Designing a minibinder against a Haloplanus universal stress protein

This site posed a problem of mixed chemistry: its helices offered leucine, valine and phenylalanine side chains that favor burial, but these lay among charged and polar groups that are costly to take out of water. The target was a universal stress protein from Haloplanus, possibly just one domain of it, and the binder was a 63-residue helical protein. All structures and binding effects described here were predicted by a model, and none was measured at the bench.

Target sequence: MVQRMLVTALVPAAETDEAVSAARCTFDRLVGFGTREPVFESYAMFDHETVSRDRWGDWPPATRVRTEPGASLLERQWAETLTAFLDRLEQLCDALRAHSSLDLMGDAGDVRRVCAELGATEGPTIYVYDQYGLGIRHRNRLDAVLGQDEQVWIVPAEVRY

Starting binder: MSDEEEIDIEEIIEALEEVMKMFKKFGSNSDDDWKEIKDYLNKNYSSKVAEIVIAIVGYKFFN

Predicted starting complex, target first:
């Protein structure tokens, strides 16, 4: 079943059109253009009519991250990132409990195996990407991207996966 | 020497649940938050359990 989520790219740019172009390159990489294995099946940016604005909100195609509505969008997407991280930890606990309830005391190999199996079946948990298409998982990496000298823009996209 | 090869899966689960509670309490996952969590794990759990939990959370979610 195809699912959809809202993701964002953080890209340095001098102005809106440049930010949109840079982010398009980022999302192209995420759907497998070039030599990368695809993360998503397809994407639609908010400069296109096909994006589901009723579902995600009516966001600008690109916004400076330090102004509204850019800061609001980043805050939303970062909250989703933390929520997905915590949900994954809970799923791991549940899987380990199921393992423990069926078997005697395990070892580190059992834990690694459960983690690998959970990872293989879990959908995307990344909601914010840098300009290179690398997912941002923790706050210090986010702050480093936001703290660079160039203006940083946040560019939303609806992705299918 | 003590035999630390076998681990208590229930202790791993308990430690992971405490990690979840601490992240929820902090509302963030900064390096300072992570350091506080690692310090807590090293203080309150065996070195083997703490090492495993730190590796799981750190590798999957901070690298």
């Amino acid at each position: 079943m195809v699912q959809r989520m809202l993701v964002t790219a953080l890209v340095p740019a001098a102005e809106t059109d440049e930010a949109v172009s840079a982010a398009r390159c980022t999302f192209d990489r995420l759907v497998g253009f070039g030599t990368r294995e695809p993360v998503f099946e397809s994407y639609a940016m908010f400069d296109h009519e096909t994006v589901s604005r009723d579902r995600w909100g009516d966001w600008p195609p690109a916004t400076r991250v330090r102004t509204e509505p850019g800061a609001s969008l980043l805050e939303r997407q970062w909250a989703e990132t933390l929520t997905a991280f915590l949900d994954r930890l809970e799923q791991l606990c549940d899987a380990l409990r199921a393992h423990s309830s069926l078997d005697l005391m395990g070892d580190a190999g059992d834990v690694r195996r459960v983690c690998a199996e959970l990872g293989a079946t879990e959908g995307p948990t990344i909601y914010v990407y840098d300009q290179y298409g690398l997912g941002i998982r923790h706050r210090n990496r986010l702050d480093a991207v936001l703290g660079q000298d160039e203006q940083v823009w946040i560019v939303p996209a609806e992705v299918r996966y | 020497m003590s035999d630390e090869e076998e681990i208590d899966i229930e202790e791993i689960i308990e430690a992971l649940e405490e990690v979840m509670k601490m992240f929820k309490k902090f509302g963030s996952n900064s390096d300072d938050d992570w350091k506080e969590i690692k310090d807590y794990l090293n203080k309150n759990y065996s070195s083997k359990v703490a090492e495993i939990v730190i590796a799981i959370v750190g590798y999957k979610f901070f690298n």

Each round changed the working design, meaning the best one so far. Swaps were always in the binder, and residues numbered above 63 belong to the target.

Round 1. Phe61Tyr ranked lower and was dropped. Both rings, on the binder's third helix, lay against target Phe85. The added hydroxyl found no hydrogen bond and may have been awkward in these oily surroundings, though the unchanged contact did not establish a cause.

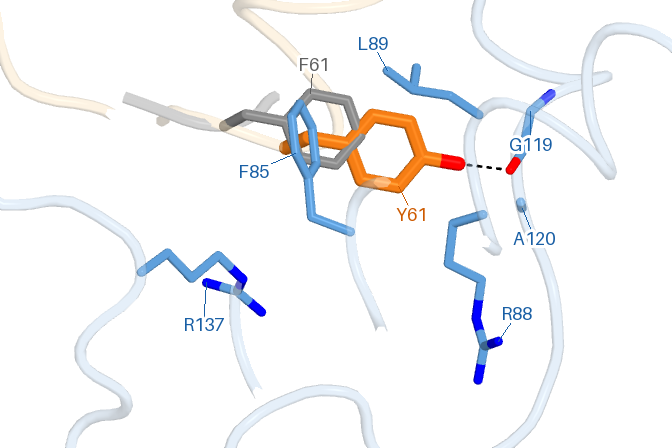
Phe61Tyr near target Phe85, Arg88 and Leu89, with the old side chain gray, the new one orange and target residues blue. These views use one predicted model apiece and draw its polar contacts as dashes; a bond that most other predictions lack is treated as absent in the text.

Round 2. Asp31Asn was a predicted loss and was not kept. On the second helix, Asp31 had hydrogen-bonded to target Asn140 through both backbone and side chain. Asparagine kept only the backbone bond, suggesting that the short carboxylate was the better partner.

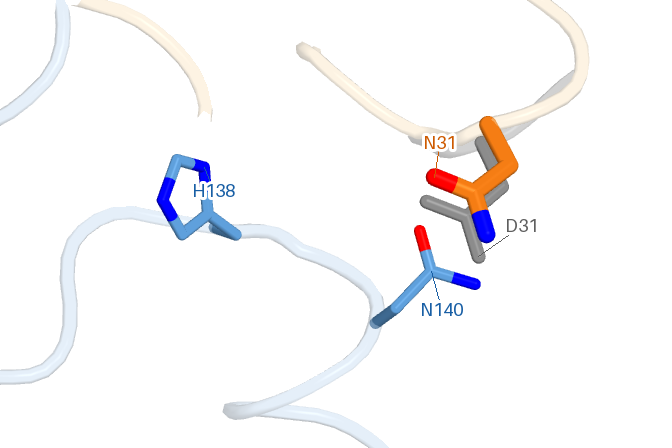
Asp31Asn beside target His138 and Asn140.

Round 3. Glu6Phe + Phe62Asn ranked far lower and was discarded. Glu6, in the opening loop, had rested on target Met105, and Phe62, on the third helix, on His138. The model could not place the variant reliably, so no new contacts could explain the loss.

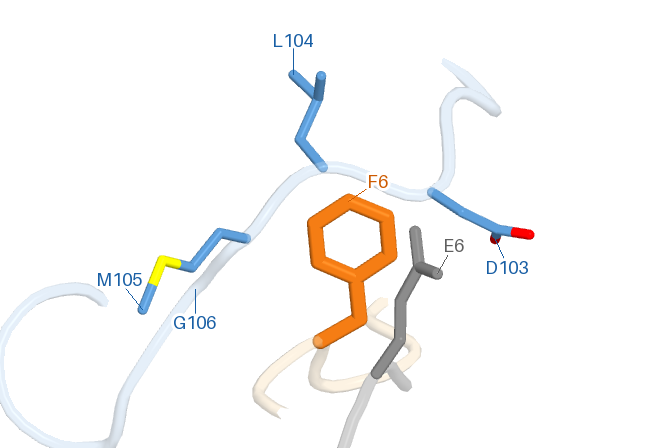
Glu6Phe near target Leu104, Met105 and Gly106.

Round 4. Val57Ala made the binder much less likely to bind, by the model, and valine stayed. This third-helix residue had touched target Phe85, and with alanine the binding arrangement became uncertain. Removing two methyl groups may have left a gap at the interface or weakened the binder's own core.

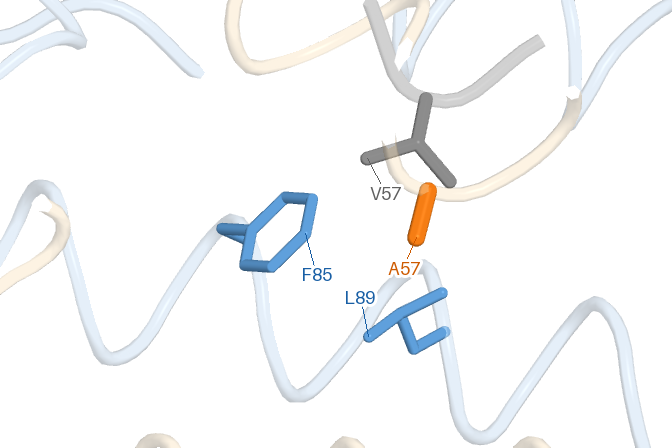
Val57Ala with target Phe85 and Leu89.

Round 5. Ile52Val + Phe62His was predicted to bind worse and was set aside. On the third helix, Val52 gave up isoleucine's faint contact with target Ala108 and Val111, while His62 still met His138. Lys60 reached target Arg88 and Phe61 reached His138, but Asp31 lost a hydrogen bond to Asn140. That echoed round 2, although neither swap could be singled out.

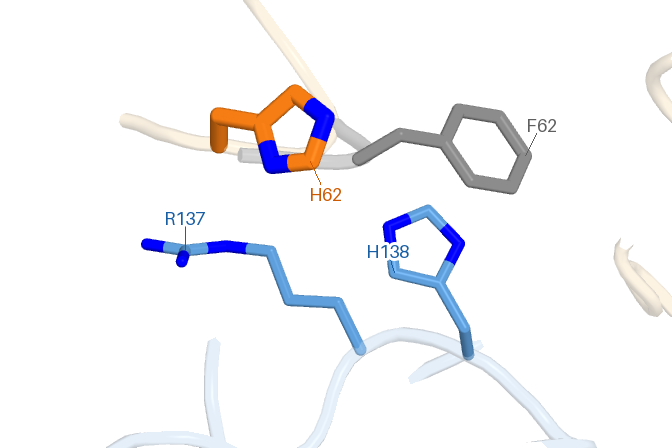
Phe62His near target Arg137 and His138, with the old binder laid onto the new pose.

Round 6. Phe61Met ranked higher and became the working design. Methionine kept the contact with target Phe85, and new hydrogen bonds appeared elsewhere: from Asn29 and Asp31 to target His138, and a backbone bond between Lys60 and Arg88. A flexible, nonpolar chain perhaps let the binder settle more closely than either aromatic ring had.

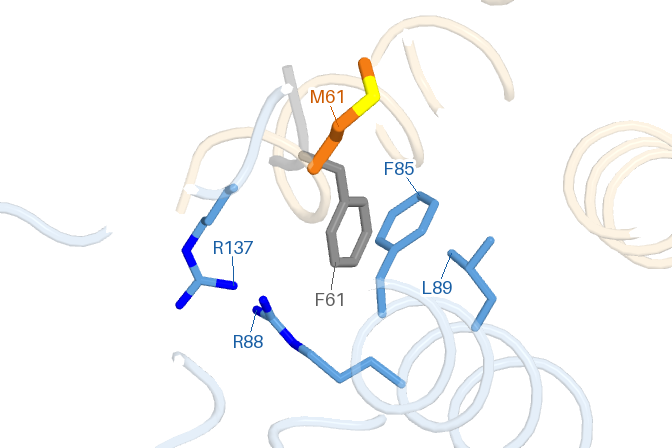
Phe61Met among target Phe85, Arg88, Leu89 and Arg137.

Round 7. Ile7Leu + Val19Ala was a large predicted loss and went no further. Ile7, in the opening loop, had leaned on target Val111, while Val19 in the first helix had no consistent target partner. The variant had no dependable placement, leaving open whether the interface or the binder's fold had suffered.

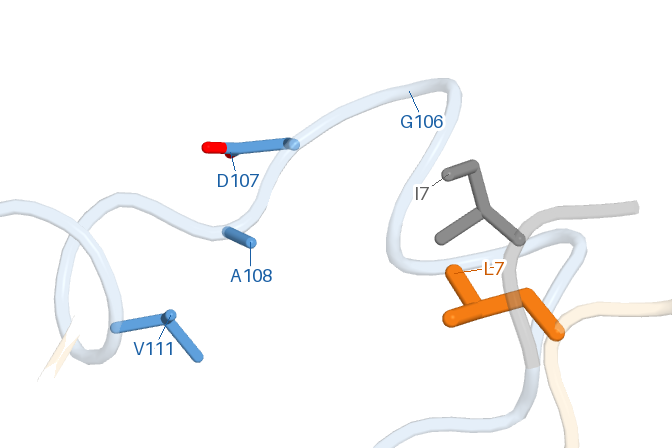
Ile7Leu near target Asp107, Ala108 and Val111.

Round 8. Glu10Asp + Lys24Phe + Lys60Ile ranked far lower and was rejected. The binder adopted a different pose. In the first helix, Asp10 lost a marginal contact with target Ser100, and position 24 moved from Leu86 to Trp78, Leu82, Phe85 and the Arg139 backbone. On the third helix, position 60 left Arg88 and Leu89 and lay against Cys115 and Leu118. The new hydrophobic contacts evidently did not compensate for the rearrangement.

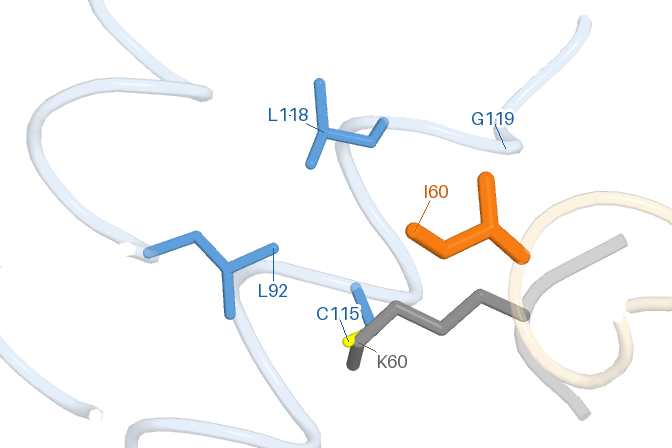
Lys60Ile near target Leu92, Cys115 and Leu118, with the old binder laid onto the new pose.

Round 9. Leu16Lys + Lys60Ile was predicted to bind much worse and was dropped. Leu16, in the first helix, had covered target Leu92 and Cys93. Lysine left Leu92 and formed a salt bridge with Glu90, while Ile60 lay among Phe85, Arg88, Leu89 and Leu92. The pose shifted, costing Glu17 its salt bridge with target Arg97 and Ile13 its contact with Leu96. A charge on this oily face was a plausible cause, but Ile60 could also have contributed.

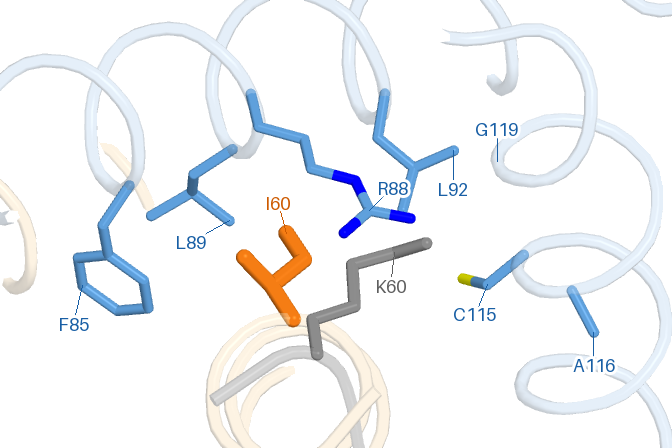
Lys60Ile with target Phe85, Arg88, Leu89 and Leu92.

Round 10. Ile9Tyr + Leu16Pro + Asp31Phe ranked far lower and was not retained. Position 9, in the first helix, traded target Leu96, Ser100 and Leu104 for Ser101, and position 16 traded Leu92 and Cys93 for Leu96. Phe31 still lay against His138 and Asn140 but could make no side-chain hydrogen bonds. Proline may also have distorted the helix, so each swap was a possible cause.

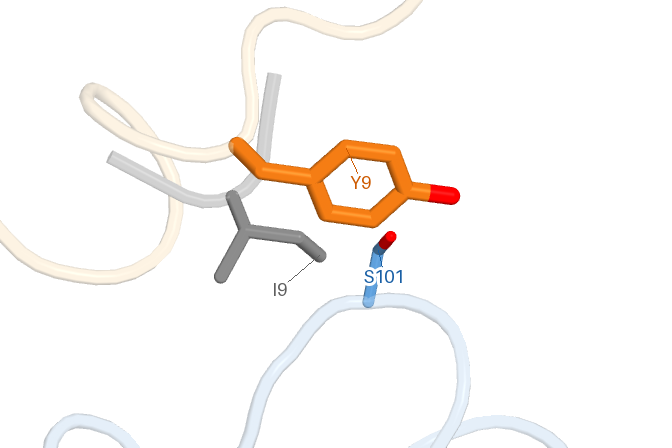
Ile9Tyr near target Ser101, with the old binder laid onto the new pose.

Round 11. Asn63Tyr left the ranking essentially unchanged, and asparagine stayed. The binder's last residue had made a backbone hydrogen bond with target Arg137, which tyrosine only grazed. That bond therefore seemed dispensable.

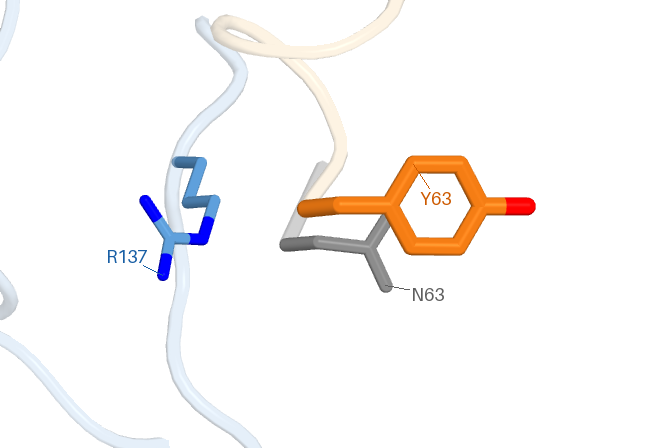
Asn63Tyr beside target Arg137.

Round 12. Asn63Leu was less likely to bind, by the model, and was discarded. Leucine also just brushed target Arg137, so the missing terminal bond could not explain its difference from tyrosine. Here Lys60 additionally lost its backbone bond with target Arg88 and its contact with Leu89, a likelier source of the decline.

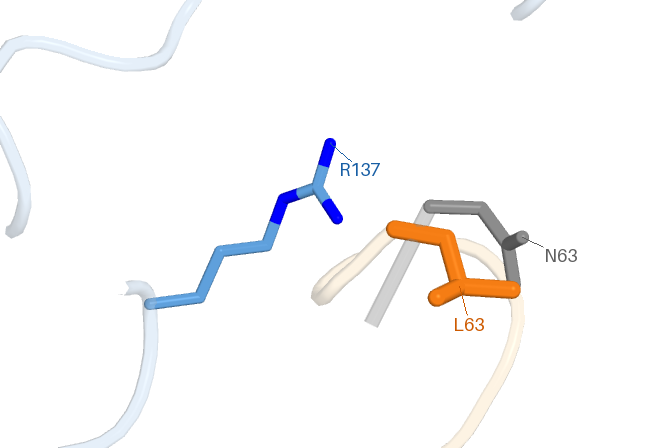
Asn63Leu beside target Arg137.

Round 13. Phe23Arg + Ser28Lys brought a large predicted loss and was abandoned. Phe23, in the first helix, had covered target Phe85 and Leu86, and Ser28, in the following loop, had skimmed Leu82. No trustworthy complex emerged. Arginine may have been unsuited to the oily patch, or lysine repelled by nearby target Arg139.

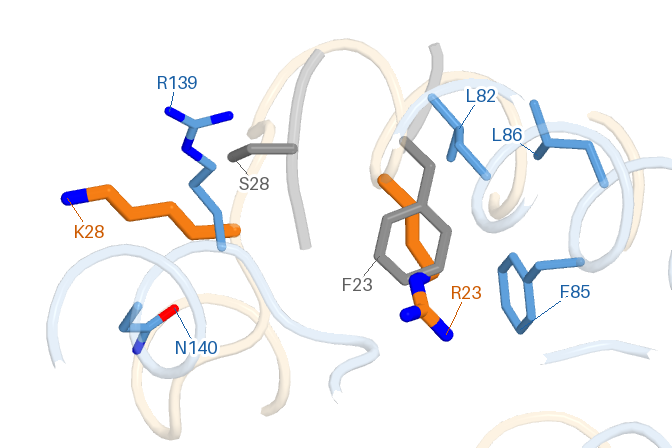
Phe23Arg + Ser28Lys near target Leu82, Phe85, Leu86 and Arg139.

Round 14. Met20Arg + Ser30Thr + Lys60Met was a predicted gain and became the working design. In the first helix, Arg20 kept methionine's contacts with target Leu89 and Glu90, adding a salt bridge to Glu90 and a hydrogen bond to the Leu86 backbone. Thr30, in the loop, touched Arg139 as serine had. Met60 gave up lysine's hydrogen bonds but stayed against Arg88 and Leu89, without holding a positive charge beside the arginine. Better charge matching probably helped, even though Phe23 lost Leu86, but no swap was tested alone.

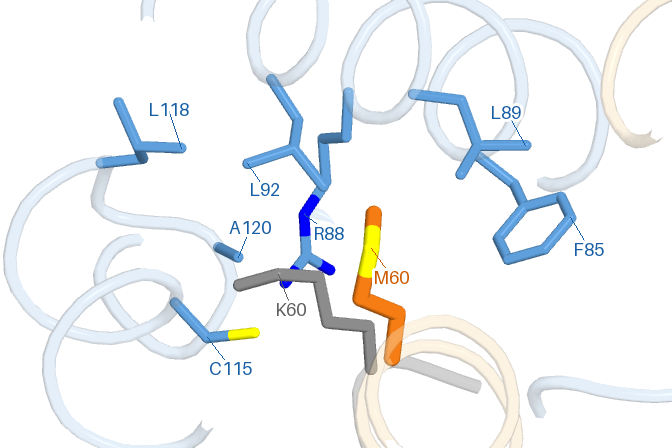
Lys60Met among target Phe85, Arg88, Leu89 and Leu92.

Round 15. Asp31Glu + Lys48Phe + Phe62Asn ranked far lower and was dropped. Glu31 touched target Asn140 but lost aspartate's hydrogen bonds, suggesting that length mattered as well as charge. Asn62 made only glancing contact with His138, where phenylalanine had rested, and Asn29 lost that residue too. Position 48, on the third helix, had no lasting target contact in either form.

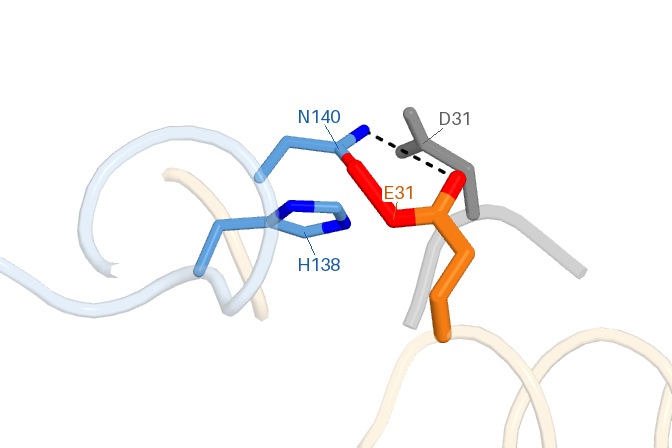
Asp31Glu beside target His138 and Asn140.

Round 16. Arg20Tyr + Asn29Leu was predicted to bind much worse and was rejected. Tyr20 lay on target Leu86 and Leu89 but lost the Glu90 salt bridge and the bond to the Leu86 backbone. In the loop, Leu29 kept Leu82 and added Phe85. Asparagine's bonds to the Arg137 and Arg139 backbone gave way to main-chain bonds with His138 and Arg139. Either set of lost polar bonds could have been costly.

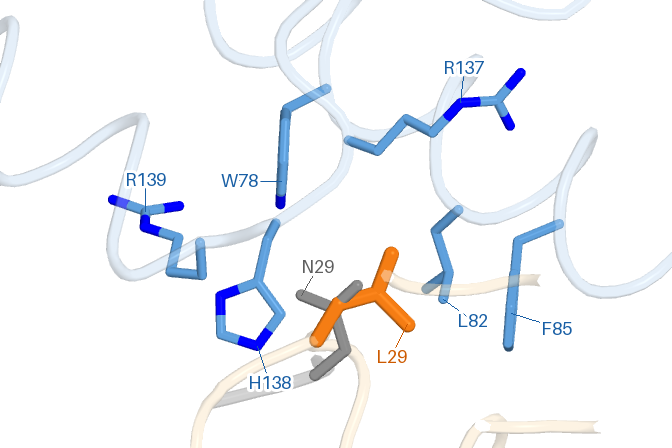
Asn29Leu among target Leu82, Phe85, His138 and Arg139.

Round 17. Ser28Asp + Asn29Leu was more likely to bind, by the model, and was kept. Ser28 had lacked a stable partner, whereas Asp28 formed a salt bridge with target Arg139 and a hydrogen bond with Trp78. Leu29 nestled against Leu82, Phe85 and His138 with a main-chain bond to Arg139, and Met60 gained Phe85. Leucine's presence here pointed to Tyr20 as the problem in round 16, although Asp28 might instead have offset a cost of Leu29.

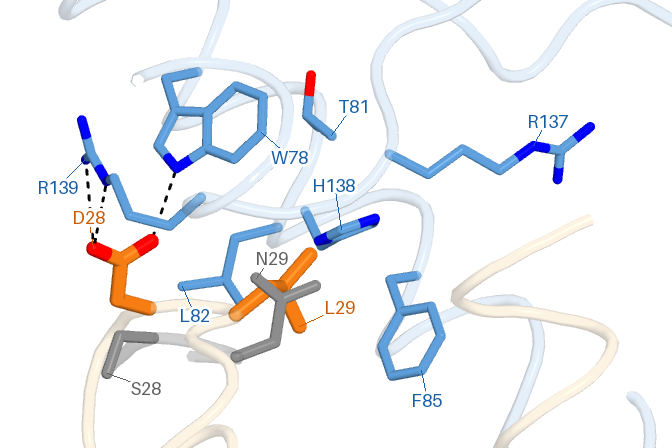
Ser28Asp + Asn29Leu with target Trp78, Leu82, Phe85, His138 and Arg139.

The round 17 design was the best overall, ranking far higher than the start with a confidently predicted interface. It carried Met20Arg + Ser28Asp + Asn29Leu + Ser30Thr + Lys60Met + Phe61Met.

Final binder: MSDEEEIDIEEIIEALEEVRKMFKKFGDLTDDDWKEIKDYLNKNYSSKVAEIVIAIVGYMMFN

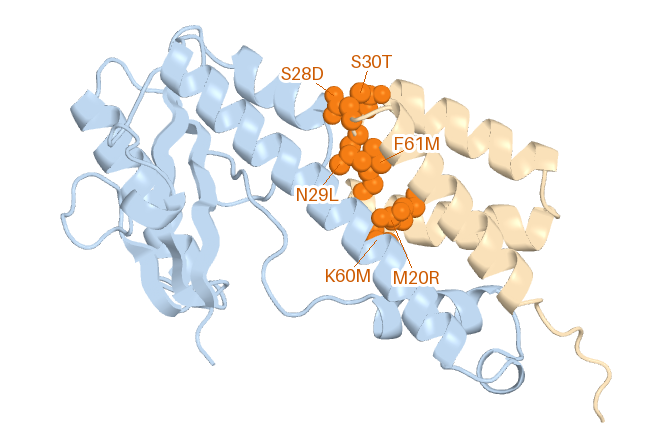
The final complex, with the target pale blue, the binder pale orange and side chains that differ from the start as orange spheres.

The predictions favored a nonpolar center with matched charges around it. Binder Phe23, Leu29, Met60 and Met61 surrounded target Phe85, while Ile9, Ile13 and Leu16 followed the strip formed by Leu92, Cys93, Leu96 and Leu104. Phe62 covered target His138. At the margins, binder Glu17 paired with Arg97, Arg20 with Glu90, Asp28 with Arg139 and Glu51 with Arg112, and Asp31 hydrogen-bonded to Asn140.

Single swaps gave the firmest guidance: flexible methionine over an aromatic ring at binder position 61, aspartate over asparagine at 31, valine over alanine at 57, and no leucine at 63. Combined swaps suggested, less securely, avoiding charge at 16 and 23, proline in the first helix, isoleucine at 60, polar replacements at 62, and the loss of arginine at 20. Above all, the model favored changes that improved local chemistry while preserving the binder's placement on the target.